How do you grip a greasy, aromatic pocket whose rim carries both acidic and basic side chains? That was the problem posed by the NEAT domain of Staphylococcus aureus iron-regulated surface determinant protein C (IsdC), and the binder was an antibody Fv. All structures and binding effects here were computed rather than measured, so they may be mistaken.

Target: ADSGTLNYEVYKYNTNDTSIANDYFNKPAKYIKKNGKLYVQITVNHSHWITGMSIEGHKENIISKNTAKDERTSEFEVSKLNGKIDGKIDVYIDEKVNGKPFKYDHHYNITYKFNGPTDVAG

Starting Fv: VH: QVQLQQSGPRLVRPSQTLSLTCAISGDYDSNLLTFWSWIRQSPSRGLEWLGRTNLIDPWGNKYAVSVESRITVNPDTSRNQFTLQLNSVTPEDTALYYCARSSYDLMTYRAFEYWGQGTLVTVSS VL: QSALTQPASVSGSPGQSITISCTGTSSDVGRYSYFHWYQQHPDKAPKVLLYEANKRPSGVSSRFSGSKSGNTASLTISGLQAEDQADYHCQSITAGSLWVFGGGTKLTVL

Modelled complex:
């Protein structure tokens, strides 16, 4: 099959520890094989805080949004569907907390741990 | 430094709603995200994390499975406080209730660094 | 029943070392390095002793140390002192990002 579901977790960069960022990533992801290349489709919640994502240097290709849920689905070319793959996430928040300005502007390396079918290799 | 001051009733009758308030004072690191939690303690169950909120809405609340059908934790940013509501209490909800703060960045779950003074709540007829 | 198992009590004499264990009861609890330890004296709120299994906040004595192996974290108190008599709590997270505490351990210094 050239498509299916893909279990995964987001780890703190270069570790086996779940990242708080993992809570932003809806499960499962989807995979698709097309034109000899592998892709993953990932839905994030809190979409308005997550201003950018990349996997293996490939920037997200946003394929759908659900504004009512504050979600978006993005597609990424990947080299494999099993094991650890590094990526990046950009988070930007500019709000007031307890009447005081709050600004959170961070760019993180993260590690995806994908647990997909082993017989669908790129 | 951050200080947490709790208020609320000490006696609640069975089937009623337990409501507690945690007032926040002092400065916190405006570059860190924070979770604000309710935790209770009893001789039979020890410490029990009940739920958390973030004073910035988008993180969403999470609740312990044991109470998720009965609990609400609400931020009140205009009053620099957050609240616990626990519905349909029974005597088994009798406990010392704490509010607590933990800070986080996007990567790391951190310990509870600041605790309120505790409020002993008895659920009894 | 707690998702984290601690012994209910331990005891030791001044100058001795003691170890308190904390074990996740399922594959989804305790697999991460996120074990935190708290000390609680009577009528006081808990205080952080260790975070991320083995890291010590500023101001906490080096007599307190920690380790993790598999789903089990350990708190070791060396050079036991009378003021170490307290309750000790471990905390971790589930794979679903819910926080959980152990049942607590009462340390008696004899």
């Amino acid at each position: 099959a050239d498509s299916g579901t893909l279990n995964y977790e987001v780890y703190k960069y270069n570790t086996n520890d779940t990242s708080i960022a993992n809570d932003y990533f809806n499960k499962p992801a989807k995979y698709i094989k097309k034109n000899g290349k592998l892709y993953v489709q990932i839905t994030v919640n809190h979409s308005h805080w997550i201003t950018g994502m990349s996997i293996e240097g490939h920037k997200e290709n946003i394929i759908s949004k659900n504004t009512a849920k504050d979600e978006r689905t993005s597609e990424f070319e990947v080299s494999k569907l099993n094991g650890k793959i590094d990526g990046k996430i950009d988070v930007y928040i500019d709000e007031k907390v307890n009447g005081k300005p709050f600004k959170y502007d961070h760019h993180y390396n993260i590690t995806y741990k994908f647990n997909g079918p082993t017989d669908v290799a790129g | 430094q951050v200080q947490l001051q709790q208020s609320g009733p000490r006696l609640v009758r069975p089937s009623q709603t337990l409501s507690l308030t945690c007032a926040i004072s002092g400065d916190y690191d405006s570059n860190l995200l924070t979770f604000w939690s309710w935790i209770r303690q009893s001789p039979s169950r020890g410490l029990e994390w009940l739920g958390r909120t973030n004073l910035i809405d988008p993180w969403g609340n999470k609740y312990a499975v044991s109470v998720e059908s009965r609990i609400t934790v609400n931020p009140d940013t205009s009053r620099n406080q957050f609240t616990l509501q626990l519905n349909s209490v029974t005597p088994e909800d009798t406990a010392l209730y704490y509010c607590a703060r933990s800070s986080y960045d996007l990567m790391t779950y951190r310990a509870f660094e600041y605790w309120g003074q505790g409020t002993l709540v008895t659920v009894s007829s | 029943q707690s998702a984290l198992t601690q012994p209910a009590s331990v005891s030791g004499s001044p100058g001795q070392s003691i170890t308190i264990s904390c074990t996740g009861t399922s594959s989804d609890v305790g697999r991460y390095s996120y074990f935190h330890w708290y000390q609680q004296h009577p009528d006081k709120a808990p205080k952080v002793l260790l975070y991320e299994a083995n890291k010590r906040p500023s101001g906490v004595s080096s007599r307190f140390s920690g380790s993790k192996s598999g789903n089990t974290a350990s708190l070791t108190i060396s050079g036991l002192q009378a003021e170490d008599q307290a309750d000790y709590h471990c905390q971790s997270i589930t794979a679903g990002s819910l926080w959980v505490f152990g049942g607590g351990t009462k340390l008696t210094v004899l």

H: and L: mark the binder's heavy and light chains, and unprefixed residues belong to the target. Numbering is sequential along each chain.

At the start, H:Leu106 of CDR-H3 sat in the pocket against Tyr24, Val91 and Tyr108, while CDR-L1 lay along the rim at Glu9, Asp17 and Thr18. Each trial began from the running best, and only improvements were carried forward.

Trial 1 made L:Y32F + L:Y34E, and predicted affinity seemed about the same as the starting design's. Without its hydroxyl, L:Phe32 lost the hydrogen bond to Glu9. L:Glu34 exchanged contacts with Asp17 and Thr18 for a salt bridge to Lys12, which may have offset the losses.

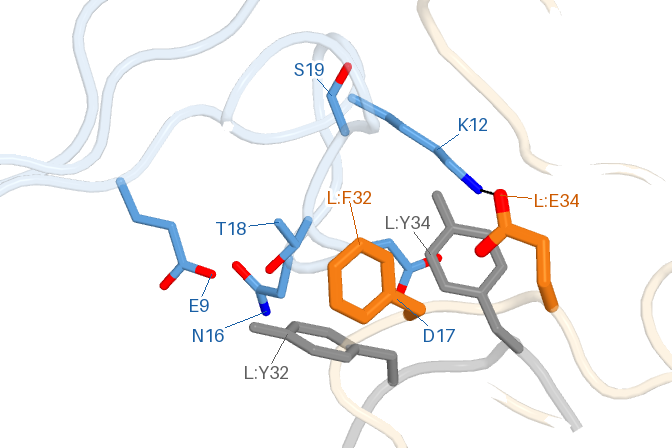
L:Y32F + L:Y34E near Glu9, Lys12, Asp17 and Thr18, with old side chains gray, new ones orange and target residues blue. These views use one predicted model apiece and draw its polar contacts as dashes; some don't hold up in repeat predictions, and the text doesn't count them.

For trial 2, H:P58L + L:Y32E, the call was that predicted binding went down. H:Leu58 gave CDR-H2 new packing against Trp49 and Ile93, but H:Ile56 lost Trp49 and H:Leu106 lost Tyr24. L:Glu32 hydrogen-bonded to Thr18 in place of Glu9. Either mutation could have been responsible.

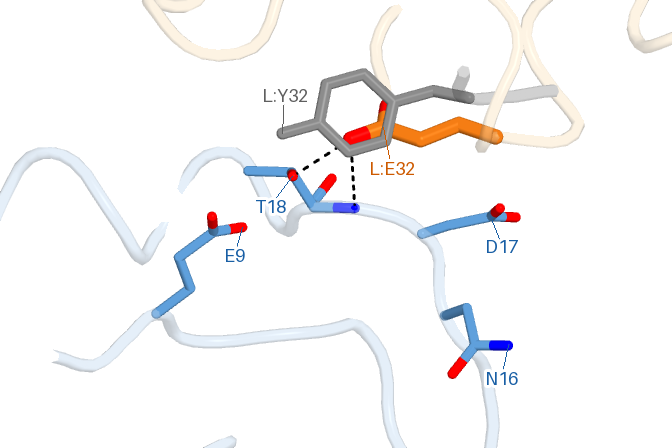
L:Y32E beside Glu9, Asp17 and Thr18.

Trial 3, H:M107Q + L:Y32M, weakened predicted affinity. H:Met107 had lain against Lys12, Tyr108 and Ile110; the more polar glutamine kept Tyr108 and made a backbone hydrogen bond to Lys12, but let go of Ile110. L:Met32 only grazed Asp17, so both positions gave up packing.

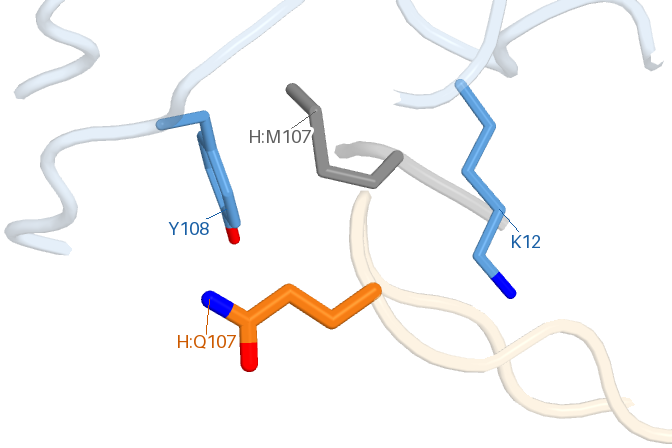
H:M107Q with Lys12 and Tyr108, the old binder overlaid on the new pose.

In trial 4, the H:P58L + H:L106F variant was predicted to engage the target less strongly than the running best. H:Phe106 kept leucine's packing partners and added Ile93 and Tyr104, while H:Leu58 also pressed against Tyr24 and Ile93. H:Ile56 again lost Trp49, and L:Tyr32 lost its Glu9 bond. Perhaps the added bulk unsettled existing contacts.

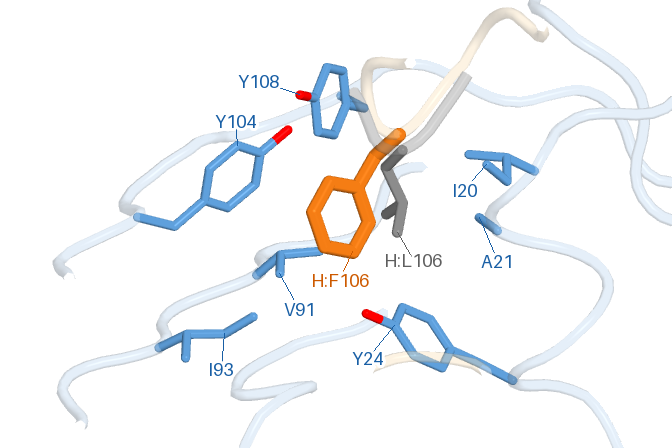
H:L106F among Tyr24, Val91, Ile93, Tyr104 and Tyr108.

In trial 5, H:Y28S + H:W59S + H:L106F boosted predicted binding and became the running best. The phenyl ring reached beyond leucine's packing partners to Ala21, Trp49, Ile93 and Tyr104, a natural fit for an aromatic-lined cavity. H:Ser28 gave up tyrosine's contact with Val97, and H:Ser59 replaced a tryptophan that had no steady partner. Since H:L106F also appeared in trial 4, the accompanying mutations evidently mattered.

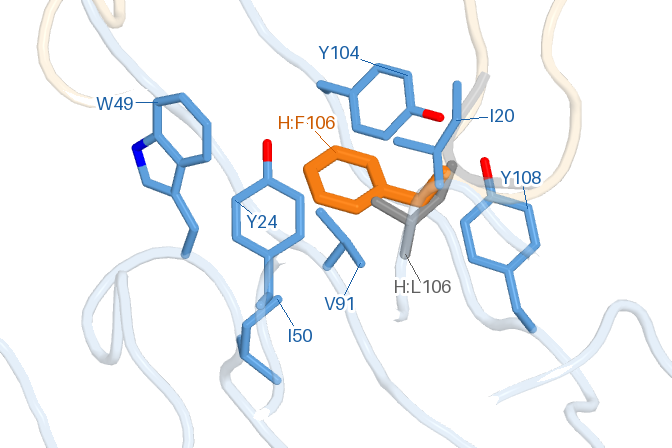
H:L106F among Tyr24, Trp49, Val91, Tyr104 and Tyr108.

Trial 6 made L:R31H + L:Y32M, and computed affinity came out far lower. L:Arg31 had formed a salt bridge with Glu9, while L:Tyr32 had hydrogen-bonded to it and rested on Asp17 and Thr18. Neither replacement held a steady contact, which probably left this part of CDR-L1 unanchored.

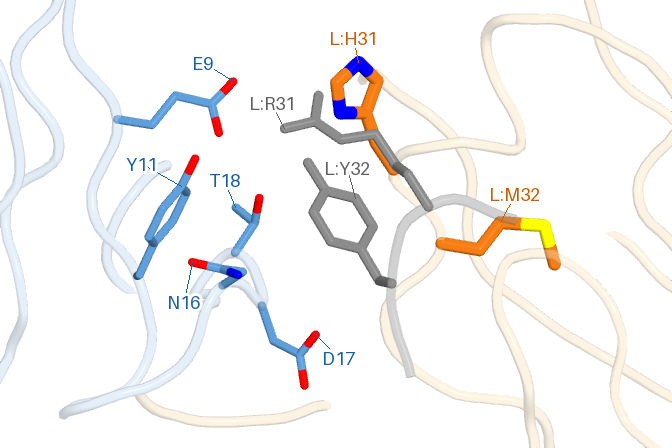
L:R31H + L:Y32M near Glu9, Tyr11, Asp17 and Thr18.

The prediction for trial 7, H:L33F + L:Y32F, was that binding fell. H:Leu33 in CDR-H1 had touched Ile93, Phe102 and Tyr104, whereas the larger ring kept only Tyr104, suggesting a poorer fit. L:Phe32 preserved the rim packing but could not hydrogen-bond to Glu9.

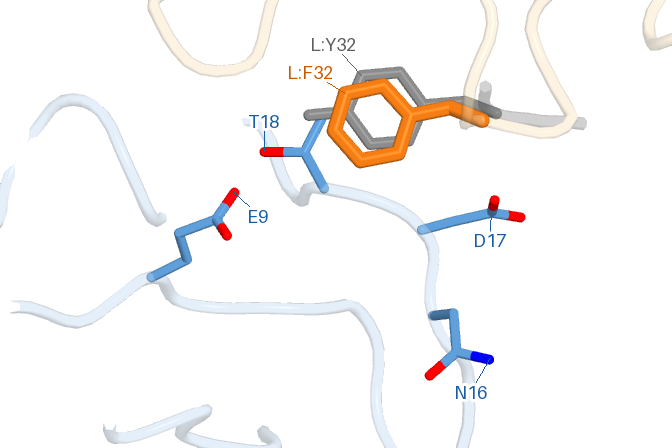
L:Y32F beside Glu9, Asp17 and Thr18.

Trial 8, H:F106W + H:M107I, weakened modelled affinity. Tryptophan still entered the pocket, but traded Trp49 and Ile93 for Ile50 and Ile89. The shorter, branched H:Ile107 touched Lys12 and Tyr108 and missed Ile110. The cost could have come from either change in shape.

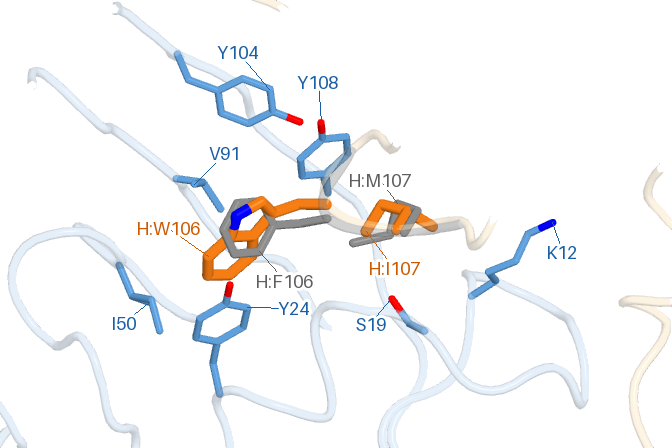
H:F106W + H:M107I with Lys12, Tyr24, Ile50, Val91 and Tyr108.

In trial 9, the H:D105T + H:Y109I variant was predicted to engage the target more strongly, and it became the running best. H:Ile109 kept the packing on Ile20 while dropping tyrosine's hydrogen bond to Asp23. H:Thr105, like the aspartate before it, only brushed the target. H:Phe106 gained a main-chain hydrogen bond with Ile20, so the pair may have helped CDR-H3 settle.

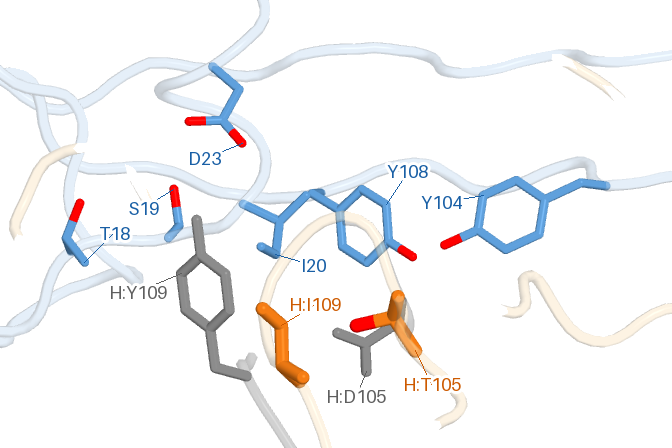
H:D105T + H:Y109I near Ile20, Asp23, Tyr104 and Tyr108.

In trial 10, H:L32V + H:M107R sharply reduced predicted binding. H:Val32 skimmed Phe102 much as leucine had. H:Arg107 lost Ile110 and brought a positive charge alongside Lys12, which seemed the likelier cause. The bond between H:Phe106 and Ile20 also disappeared.

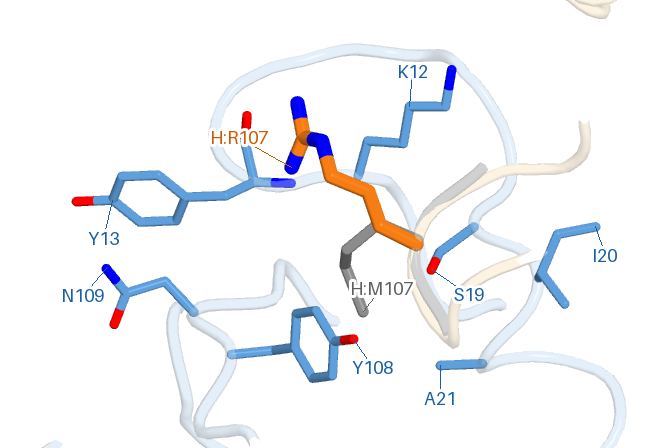
H:M107R beside Lys12, Ile20 and Tyr108.

Trial 11 made H:N31T + H:M107Q + L:S97N, and expected affinity was lower than the running best's. H:Thr31 lost asparagine's hydrogen bond to the Lys103 backbone. H:Gln107 found polar partners in Ser19 and the Asn109 backbone, but again lost Ile110. In CDR-L3, L:Asn97 kept serine's Asp23 bond and added contacts with Ser19 and Ile20. The new contacts apparently did not cover the losses.

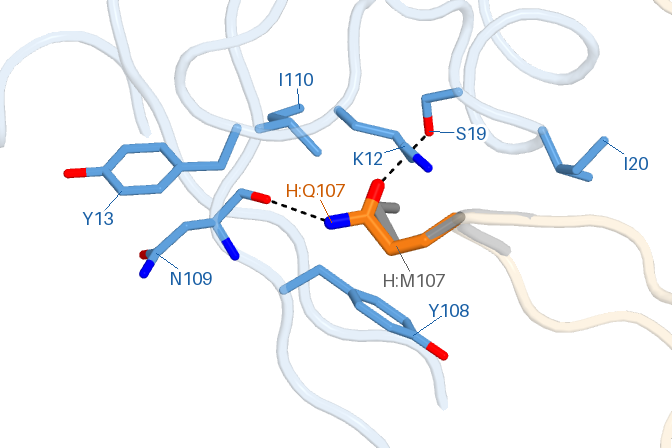
H:M107Q among Lys12, Ser19, Tyr108, Asn109 and Ile110.

For trial 12, H:Y104D + L:G96R, the computed call was that binding went down. H:Tyr104 had rested against Ile20, which the small, charged aspartate scarcely reached, and L:Arg96 found no steady partner. Losing aromatic cover over Ile20 was a plausible cost.

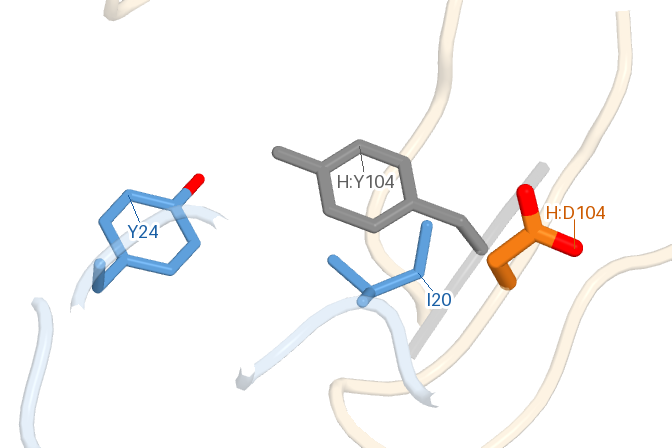
H:Y104D near Ile20 and Tyr24.

Trial 13, L:F35V + L:N54S, lowered predicted affinity. Neither position had steady target contact before or after, so direct contacts did not explain the result. The salt bridge from H:Lys62 to Asp23 was lost elsewhere, hinting at an indirect effect.

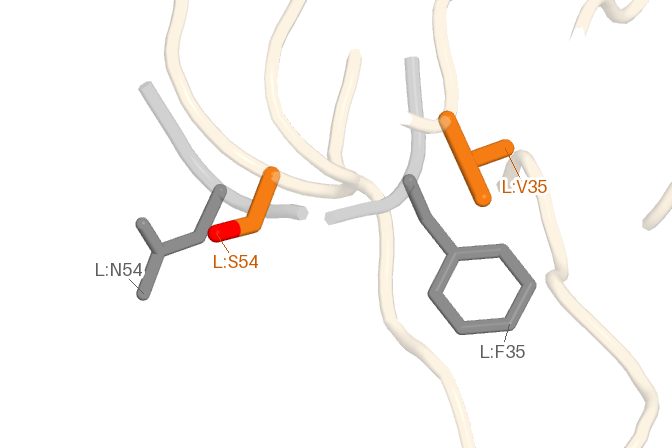
L:F35V + L:N54S, with no target residue close enough to draw.

In trial 14, the H:D57S + H:M107H variant was modelled as binding less strongly. H:Ser57 in CDR-H2 retained the His46 hydrogen bond and Trp49 contact, but no longer packed against His46. H:His107 touched Lys12 and Tyr108 without reaching Ile110, perhaps because a rigid ring could not follow methionine's path.

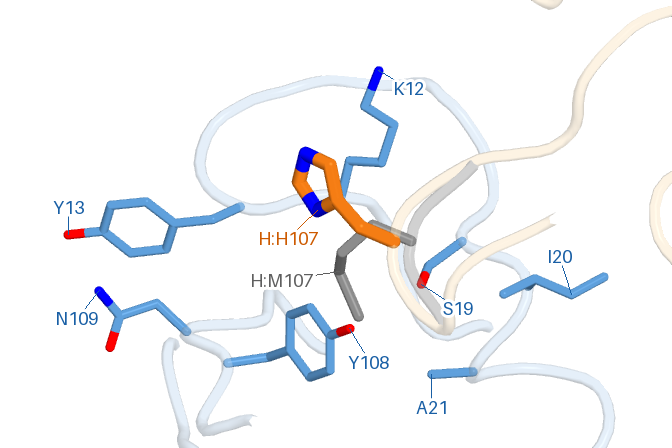
H:M107H beside Lys12, Ser19 and Tyr108.

In trial 15, L:V29I + L:Y34N reduced expected binding. L:Ile29, like valine, made no steady contact. L:Asn34 hydrogen-bonded to Lys12 but surrendered tyrosine's packing on Asp17 and Thr18 and its bond to the Thr18 backbone. A neutral bond to Lys12 may have compensated less well than the salt bridge of trial 1.

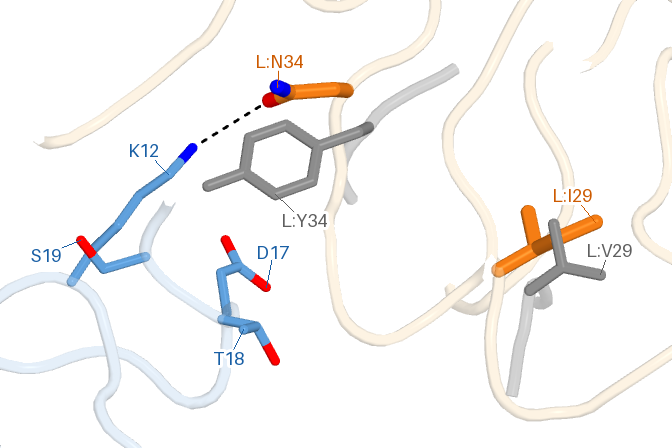
L:V29I + L:Y34N with Lys12, Asp17, Thr18 and Ser19.

Trial 16 made L:Y32D + L:S97N, and predicted affinity was higher, giving a new running best. L:Asp32 exchanged the Glu9 bond for one to the Thr18 backbone and kept its rim packing, despite the like charge of nearby Asp17. Where serine had bonded only to Asp23, L:Asn97 also bonded to Thr18 and the Ser19 backbone and packed against Ile20 and Asp23. An amide can both donate and accept hydrogen bonds, and that network may have outweighed the repulsion, though neither mutation was tested alone.

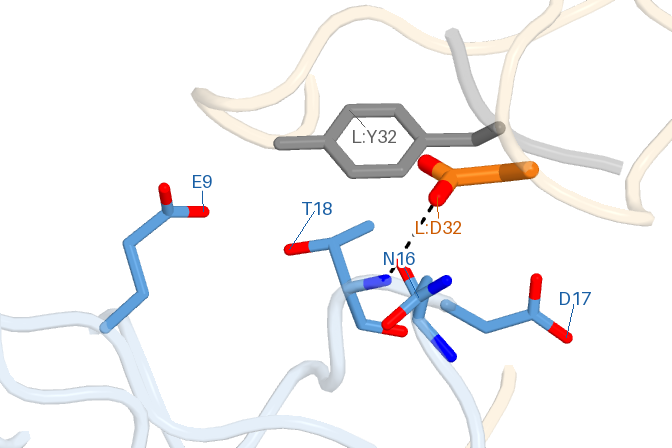
L:Y32D beside Glu9, Asp17 and Thr18.

The prediction for trial 17, H:M107L + L:N97Q, was that binding fell steeply. H:Leu107 kept Tyr108 but lost Ile110. L:Gln97, one methylene longer than asparagine, bonded to the Ile20 backbone instead of Thr18, Ser19 and Asp23. Both swaps preserved chemical class, which suggested that reach and shape mattered here.

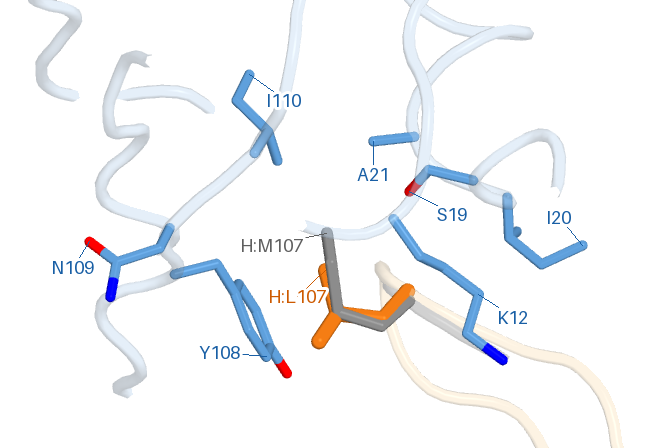
H:M107L among Ile20, Tyr108 and Ile110.

Trial 18, H:N31T + H:T108D, weakened computed affinity. H:Asp108 turned threonine's packing against Lys12 into a salt bridge, but H:Thr31 lost the Lys103 backbone bond, and L:Tyr34 lost its bond to Thr18. Surface salt bridges often gain little, since both charges must shed water.

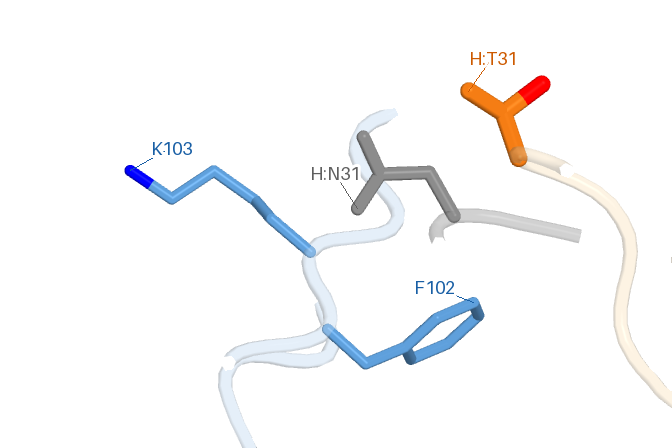
H:N31T next to Phe102 and Lys103.

In trial 19, H:T105D + H:T108D left predicted binding about the same. H:Asp105 stayed at the fringe of the interface, and H:Asp108 again paired with Lys12. Comparison with trial 18 cast suspicion on H:N31T, although the Lys103 bond vanished here too, so that bond alone could not explain the difference.

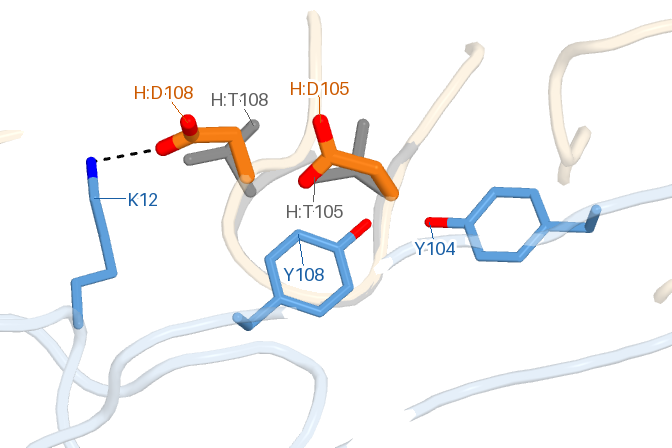
H:T105D + H:T108D near Lys12, Tyr104 and Tyr108.

The overall best was the trial 16 design, carrying H:Y28S + H:W59S + H:D105T + H:L106F + H:Y109I + L:Y32D + L:S97N. It was predicted to bind far better than the start, with a confidently modelled interface.

Final Fv: VH: QVQLQQSGPRLVRPSQTLSLTCAISGDSDSNLLTFWSWIRQSPSRGLEWLGRTNLIDPSGNKYAVSVESRITVNPDTSRNQFTLQLNSVTPEDTALYYCARSSYTFMTIRAFEYWGQGTLVTVSS VL: QSALTQPASVSGSPGQSITISCTGTSSDVGRDSYFHWYQQHPDKAPKVLLYEANKRPSGVSSRFSGSKSGNTASLTISGLQAEDQADYHCQSITAGNLWVFGGGTKLTVL

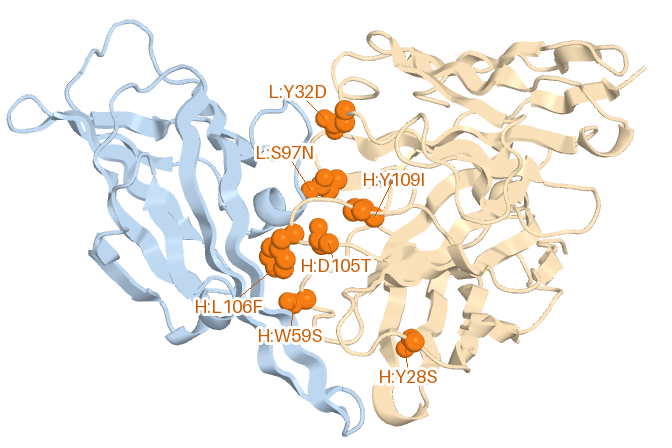
The whole final complex, with the target pale blue, the binder pale orange and side chains that differ from the start as orange spheres.

Because mutations always came in groups, the preferences at single positions are inferences. At the centre, the predictions favored phenylalanine at H:106, its ring among Tyr24, Val91, Tyr104 and Tyr108 and its backbone paired with Ile20 and Ala21. Beside it they favored the long, flexible, nonpolar H:Met107: every replacement lost Ile110 and belonged to a variant with weaker predicted binding. Hydrophobic support came from H:Tyr104 and H:Ile109 on Ile20, H:Leu33 on Phe102 and Tyr104, and H:Ile56 on Trp49, Val97 and Phe102.

On the rim, the predictions favored well-placed polar groups: L:Arg31 against Glu9, L:Tyr34 and L:Asp32 on the Thr18 backbone, and the short amide of L:Asn97 linking Thr18, Ser19 and Asp23. They disfavored variants with arginine at H:107, methionine at L:32, leucine at H:58, threonine at H:31 or aspartate facing Ile20 from H:104. Extra bulk or an extra salt bridge was no assurance of better predicted binding when it came at the expense of existing contacts.